# Minibinder changes against a SocA-like Panacea domain

The target was the antitoxin SocA-like Panacea domain-containing protein from Alloscardovia omnicolens.

Target sequence: MTALDVANTFIARHPSLFLSNLSLNKLVYFAQVESLRQTGKPLYDSEIQAQQYGPVVPEVYYAFHEWRNLIITSPAMQVKNDSYMNQIVDAVADKYGFFNSF

Starting binder: NKIRKKMKKKILKIPKLVIQDVDKLILDNMETETPKQIEKKGEPIYKKYAKQVKKAAEKGGFDVEELLEKLLELWNFDLPPN

Modelled complex:
């Protein structure tokens, strides 16, 4: 899995989260943390950088940079169907879906 | 109830507006401002949307405190860390 596969999965499965490039970047980082928490294994091998504004996943940031601050409504490429990735993405989305129960 | 449904739709659009406004602020200023300076500049954005959530929640008969809590959680997620 790449970080971009994870980002596309968030976009495809959870459009109600209103995913911008910056928010998507944070969720993709949290998906790696969640995978490590659940199984001790990374979800993806893509680079994560520590920056003044928090963790940045460059692969995701640059793939969606043309969206700027707008809500991303389409994946960058074909969405993969991986059951482990899907359950991690769903767990993260549930945790950060602040208006989901409204 | 038409009013309740109308207000619910209005409230559900606010997270999108918050994210877009805050992210624009970050992207426009991150090369010259610290995360703390961004947070301060963002306070008027928060107050604007909190007022809109409160007004729509009252008109639609929703729990104002619950919705303002959800907005604050979204706000804290969307802002850069200190």
């Amino acid at each position: 899995m790449t970080a971009l596969d994870v980002a596309n999965t968030f976009i495809a499965r959870h459009p109600s989260l209103f995913l911008s490039n910056l928010s998507l970047n944070k969720l993709v980082y949290f998906a790696q943390v969640e995978s490590l928490r659940q199984t001790g294994k990374p979800l993806y091998d893509s680079e994560i950088q520590a920056q003044q504004y928090g963790p940045v996943v460059p692969e995701v940031y640059y793939a969606f940079h043309e969206w700027r601050n707008l809500i991303i409504t389409s994946p960058a490429m074909q969405v993969k169907n991986d059951s482990y990735m899907n359950q991690i993405v769903d767990a993260v989305a549930d945790k950060y879906g602040f208006f989901n129960s409204f | 109830n038409k009013i309740r449904k109308k207000m619910k739709k209005k409230i559900l659009k606010i997270p999108k507006l918050v994210i877009q406004d805050v992210d624009k602020l970050i992207l426009d200023n991150m090369e010259t401002e610290t995360p703390k300076q961004i947070e301060k500049k963002g306070e008027p954005i928060y107050k604007k949307y909190a007022k809109q959530v409160k007004k729509a929640a009252e008109k639609g008969g929703f729990d104002v405190e619950e919705l303002l809590e959800k907005l604050l959680e979204l706000w804290n997620f969307d802002l850069p860390p200190n």

All structures and outcomes here were computed by prediction, and none was measured.

## Helix 1 and the loops

The first candidate combined Q20L and D23E. The binder's Gln20 had hydrogen-bonded to the target's Asn69 and Ile71 and rested on Leu70, while its Asp23 had bonded to the target's Ser20 and touched Leu22 and Asn69. With both changes in place, the binder was predicted to bind far worse. No reliable pose emerged, and neither change could be blamed alone.

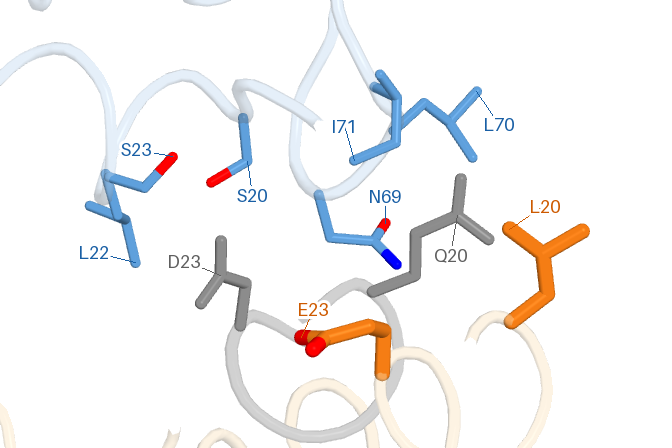
Q20L and D23E laid onto the parent's pose near the target's Ser20, Asn69 and Ile71, with old side chains gray, new ones orange and target residues blue. Here and below, any dashes link polar atoms that lie close in one sampled model; the text follows the consensus of the predictions, so the two can differ.

Next came P15V with M30Q. The binder's Pro15 had lain against the target's Phe18 and Phe99, and its Met30 against Tyr53. For this pair, predicted binding was higher, and the candidate became the parent. Val15 kept both aromatic neighbours, and Gln30 added a backbone hydrogen bond with the target's Tyr53. That bond, or a steadier helix without proline, may have helped.

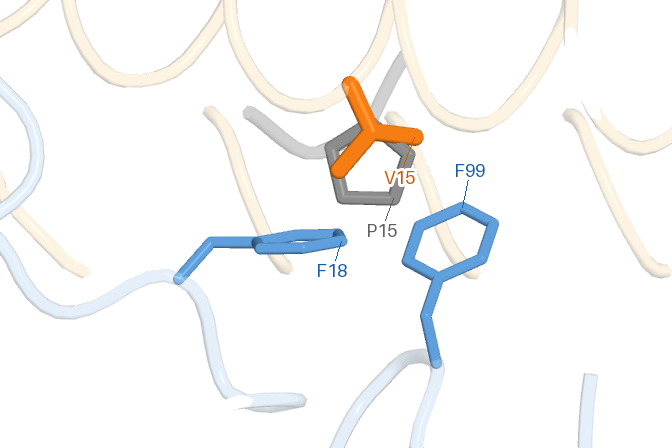
P15V beside the target's Phe18 and Phe99.

K8A was paired with P80E. The binder's Lys8 had packed against the target's Phe102 and bonded to its backbone, and Pro80 had leaned on the target's Tyr53. The changes severely compromised predicted affinity. Ala8 still touched Phe102 but lacked the bond, and Glu80 made no lasting contact. Either loss could have mattered.

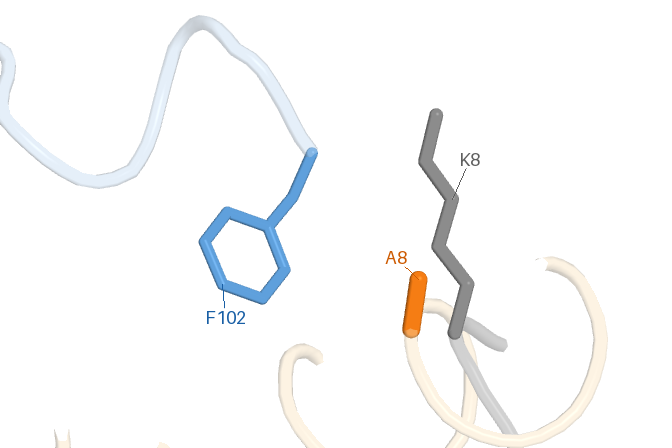
K8A beside the target's Phe102.

K24L replaced a binder lysine that touched the target's Asn69 and sat near the like charge of Arg68. For modelled binding, it was detrimental. Leu24 kept the Asn69 contact, but the binder's Glu73, Leu74 and Phe77 lost the target's Phe98, which met Glu66 and Leu67 instead. This distant shift may have outweighed any relief from charge repulsion.

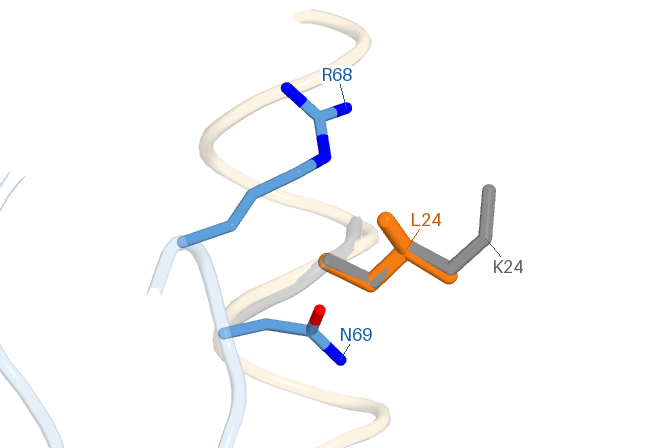
K24L beside the target's Arg68 and Asn69.

## The end of helix 3 and the Ser20 site

F77W enlarged the binder's Phe77, which sat among the target's Ser23, Lys26, Leu27, Phe30, Tyr96 and Phe98, with a backbone bond to Lys26. In the prediction, it seemed to hurt binding. Trp77 kept all those contacts, so they did not explain the drop, though the larger ring may have fitted less comfortably.

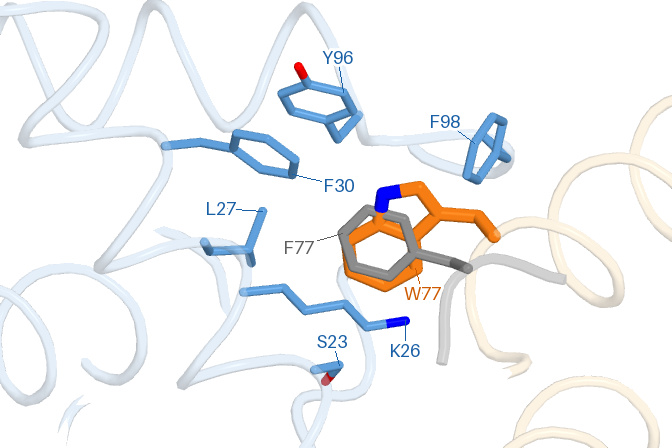
F77W among the target's Lys26, Leu27, Phe30, Tyr96 and Phe98.

L79I altered a binder loop residue whose backbone bonded to the target's Lys26. The variant's computed affinity was lower than the parent's. Ile79 only grazed Lys26, and the binder's Pro81 left the target's Tyr53. Branching close to the backbone may have reshaped the loop.

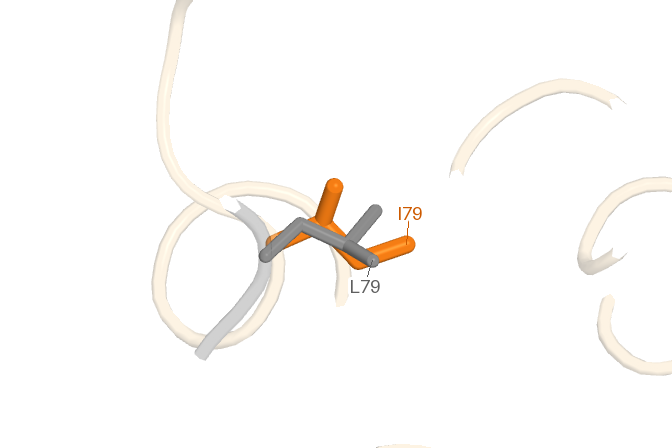
L79I, with no target residue near enough to draw.

D23H replaced the binder aspartate that bonded to the target's Ser20 and touched Leu22 and Asn69. With it in place, the model suggested much poorer binding. His23 reached the target's Asn21 and the Arg68 backbone but lost the Ser20 bond, and the binder's Ile26 and Leu27 came off the target's Leu22. The ring probably crowded a site suited to a small hydrogen-bond acceptor.

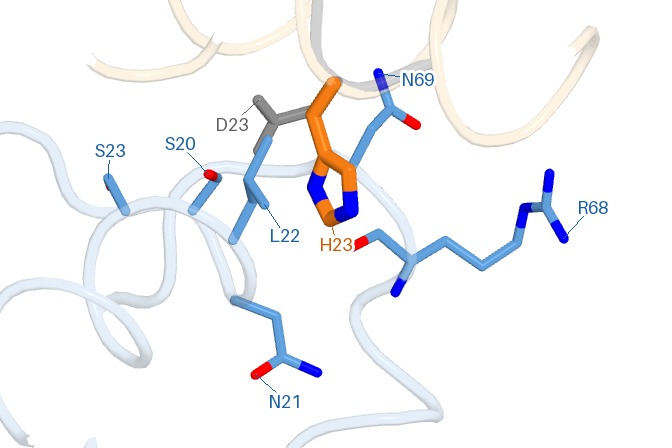
D23H beside the target's Ser20, Asn21, Leu22, Arg68 and Asn69.

For N76L, at a binder position with no persistent target contact, predicted binding was higher, and the change was carried forward. Leu76 made no lasting contact either, but the binder's Lys16, Ile26 and Lys70 picked up the target's Ile71, Tyr53 and Ser101, respectively. Leucine favors helices more than asparagine does, so it may have steadied helix 3.

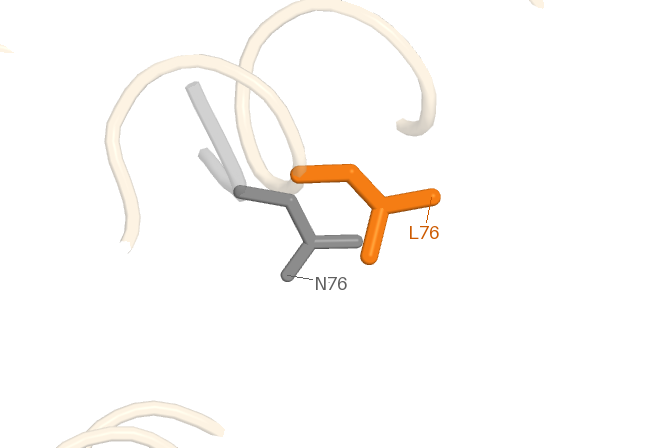
N76L, with no target residue within drawing range.

Another candidate joined K16I to D23H. The binder's Lys16 had lain across the target's Phe18 and Ile71, and its Asp23 had bonded to Ser20. Together the changes sharply reduced expected affinity. Ile16 kept both partners, while His23 again gave up the Ser20 bond for one to the Arg68 backbone. Histidine alone had done similar harm, making it the likelier cause.

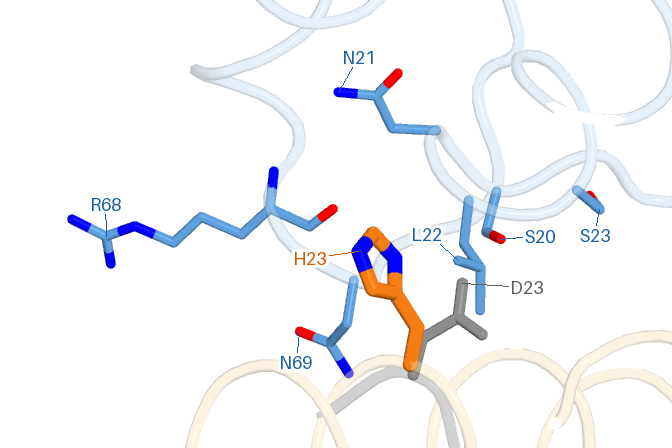
D23H beside the target's Ser20, Leu22, Arg68 and Asn69.

## The Phe98 and Asn69 regions

K70A shortened a binder lysine that packed against the target's Phe98 and Phe99 and bonded to Ser101 and the Phe98 backbone. For predicted binding, it was about neutral, and the parent stayed. Ala70 touched both rings without either bond, suggesting that those bonds contributed little.

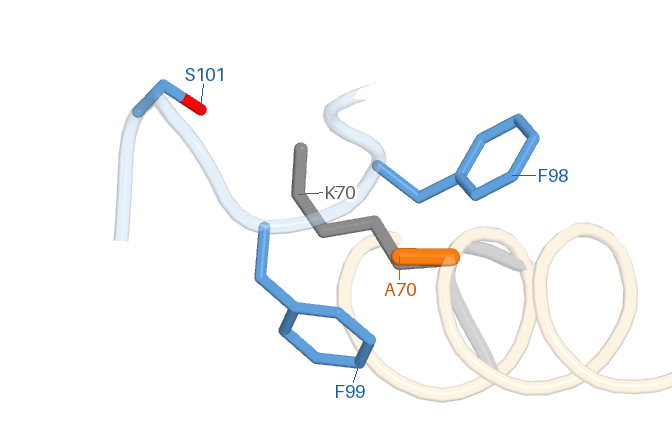
K70A beside the target's Phe98, Phe99 and Ser101.

F77T removed the binder ring lodged among the target's Lys26, Leu27, Phe30, Tyr96 and Phe98. The change appeared to hurt modelled binding badly. Thr77 retained only the backbone bond to Lys26. A small polar side chain presumably left this largely hydrophobic pocket unfilled.

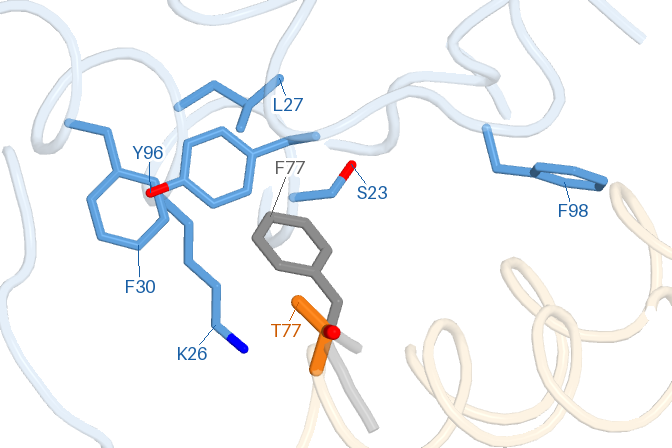
F77T among the target's Lys26, Leu27, Phe30, Tyr96 and Phe98.

Q20M replaced the binder glutamine that rested on the target's Leu70 and Ile71 and bonded to Asn69 and the Ile71 backbone. Predicted affinity was about the same as the parent's, and the change was not kept. Met20 lost the Ile71 bond but preserved the packing and its own backbone bond to Asn69, which apparently sufficed.

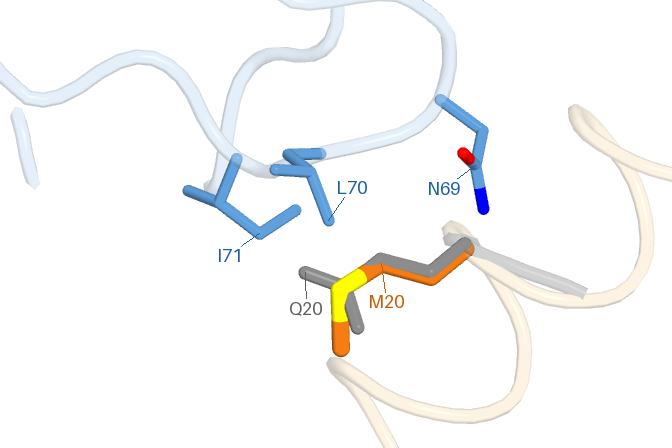
Q20M beside the target's Asn69, Leu70 and Ile71.

L27K put a charge where the binder's Leu27 had touched the target's Leu22, Arg68 and Asn69. With it in place, the binder was expected to bind far worse. Lys27 kept Leu22, reached Tyr61 and bonded to the Arg68 backbone, while the binder's Ile26 lost the target's Tyr53. The new bond probably could not repay placing a positive charge among hydrophobic groups and near an arginine.

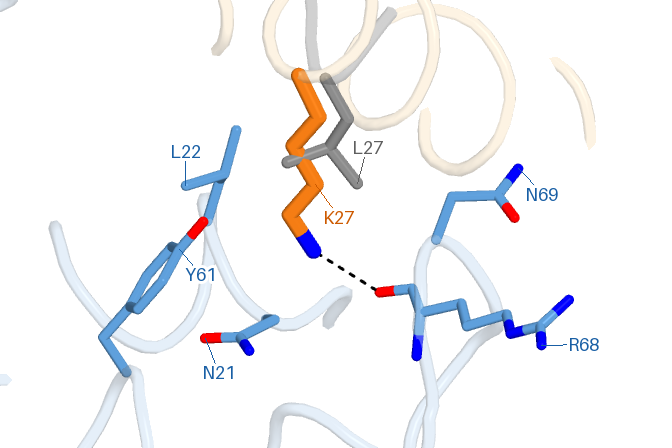
L27K beside the target's Leu22, Tyr61, Arg68 and Asn69.

## Around Lys26 and Tyr53

F77W returned on the parent carrying Leu76, whose Phe77 still occupied the pocket lined by the target's Leu27, Phe30, Tyr96 and Phe98. Computed binding was again lower. Trp77 kept the pocket contacts and added Ser23, but the binder's Asp78 and Leu79 lost their backbone bonds to the target's Lys26. The extra bulk may have displaced the end of the helix.

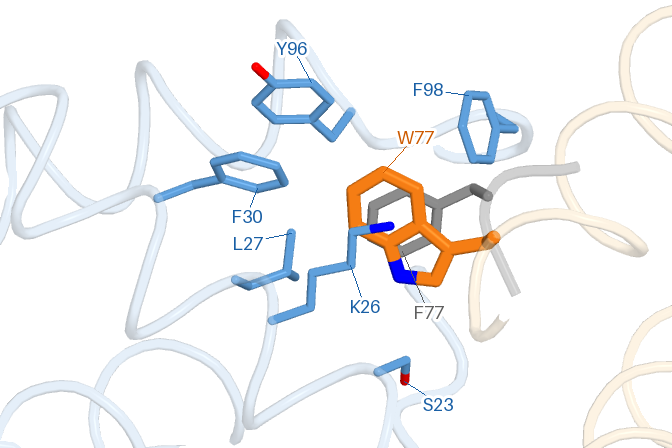
F77W among the target's Ser23, Lys26, Phe30, Tyr96 and Phe98.

I38E changed a residue in the binder's helix 2 that packed against the target's Tyr53. It heavily compromised predicted affinity. The model found no dependable pose, so new contacts could not be read. A carboxylate was probably a poor substitute for a hydrophobic surface against the tyrosine ring.

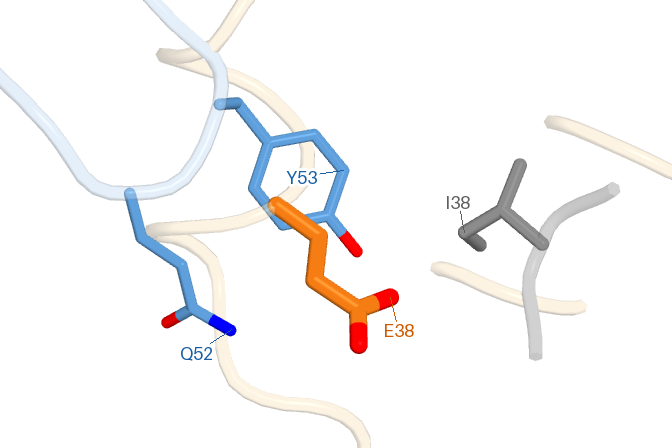
I38E laid onto the parent's pose beside the target's Gln52 and Tyr53.

D78L replaced a binder aspartate whose backbone bonded to the target's Lys26. For predicted binding, it was beneficial, and this candidate became the parent. Leu78 kept that bond, while the binder's Asp23 gained packing on the target's Ser20 and a bond to the Leu22 backbone. The benefit may have been indirect, through better seating of helix 1.

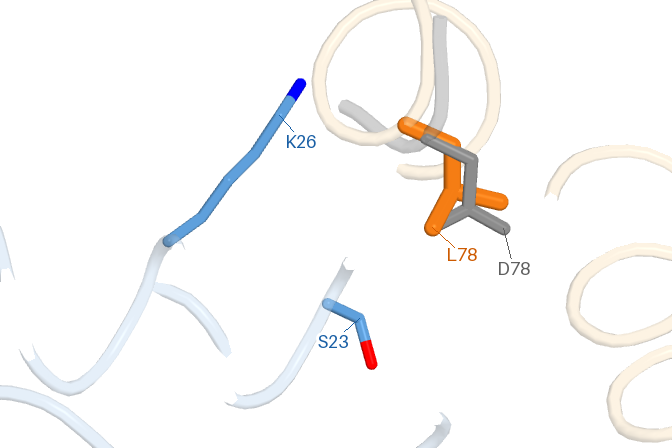
D78L beside the target's Ser23 and Lys26.

E33Q removed the charge from a binder loop residue with a backbone bond to the target's Tyr53. It seemed to matter little for modelled binding and was not adopted. Gln33 made the same bond, which likely did not depend on side-chain charge.

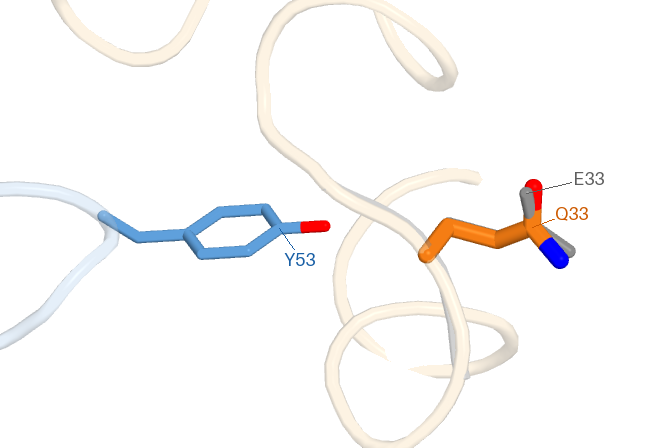
E33Q beside the target's Tyr53.

D23N was combined with I38P. The binder's Asp23 had bonded to the target's Ser20 and Leu22 backbone and touched Asn69, and its Ile38 had rested on Tyr53. The variant's predicted affinity was far below the parent's, and no trustworthy pose was found. Losing the charge or placing proline in helix 2 could each have been responsible.

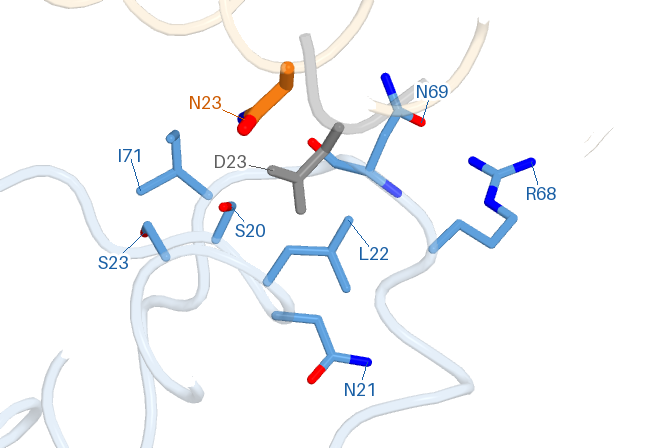
D23N laid onto the parent's pose near the target's Ser20, Leu22 and Asn69.

## The whole interface

The best design carried P15V, M30Q, N76L and D78L. Its modelled interface was confident, and it was predicted to bind far better than the starting binder.

Final binder: NKIRKKMKKKILKIVKLVIQDVDKLILDNQETETPKQIEKKGEPIYKKYAKQVKKAAEKGGFDVEELLEKLLELWLFLLPPN

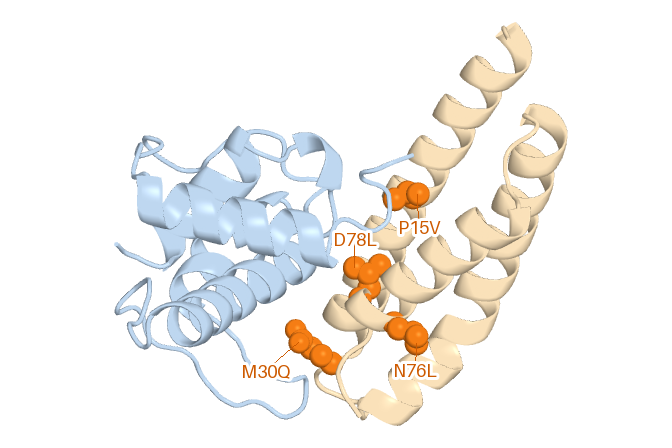
The final complex, with the target pale blue, the binder pale orange and side chains that differ from the start as orange spheres.

The predictions favored three hydrophobic anchors on the binder: Phe77 in the pocket formed by the target's Leu27, Phe30, Tyr96 and Phe98, Leu27 against the target's Leu22, and Ile38 against its Tyr53. They also favored a small acidic residue at binder position 23 to bond with the target's Ser20, since every candidate that replaced this aspartate fared far worse.

Around those anchors, the models preferred leucine at binder positions 76, 78 and 79, with the backbones of residues 77 to 79 bonded to the target's Lys26. Val15 and Gln30 were favored as a pair. Binder positions 20, 33 and 70 tolerated methionine, glutamine and alanine, respectively, so their side-chain bonds or charges looked dispensable.

The predictions argued against lysine at binder position 27, glutamate at 38, histidine at 23, leucine at 24, isoleucine at 79, and the pairing of Ala8 with Glu80. At position 77 they favored a ring of phenylalanine's size, with tryptophan apparently too large and threonine much too small.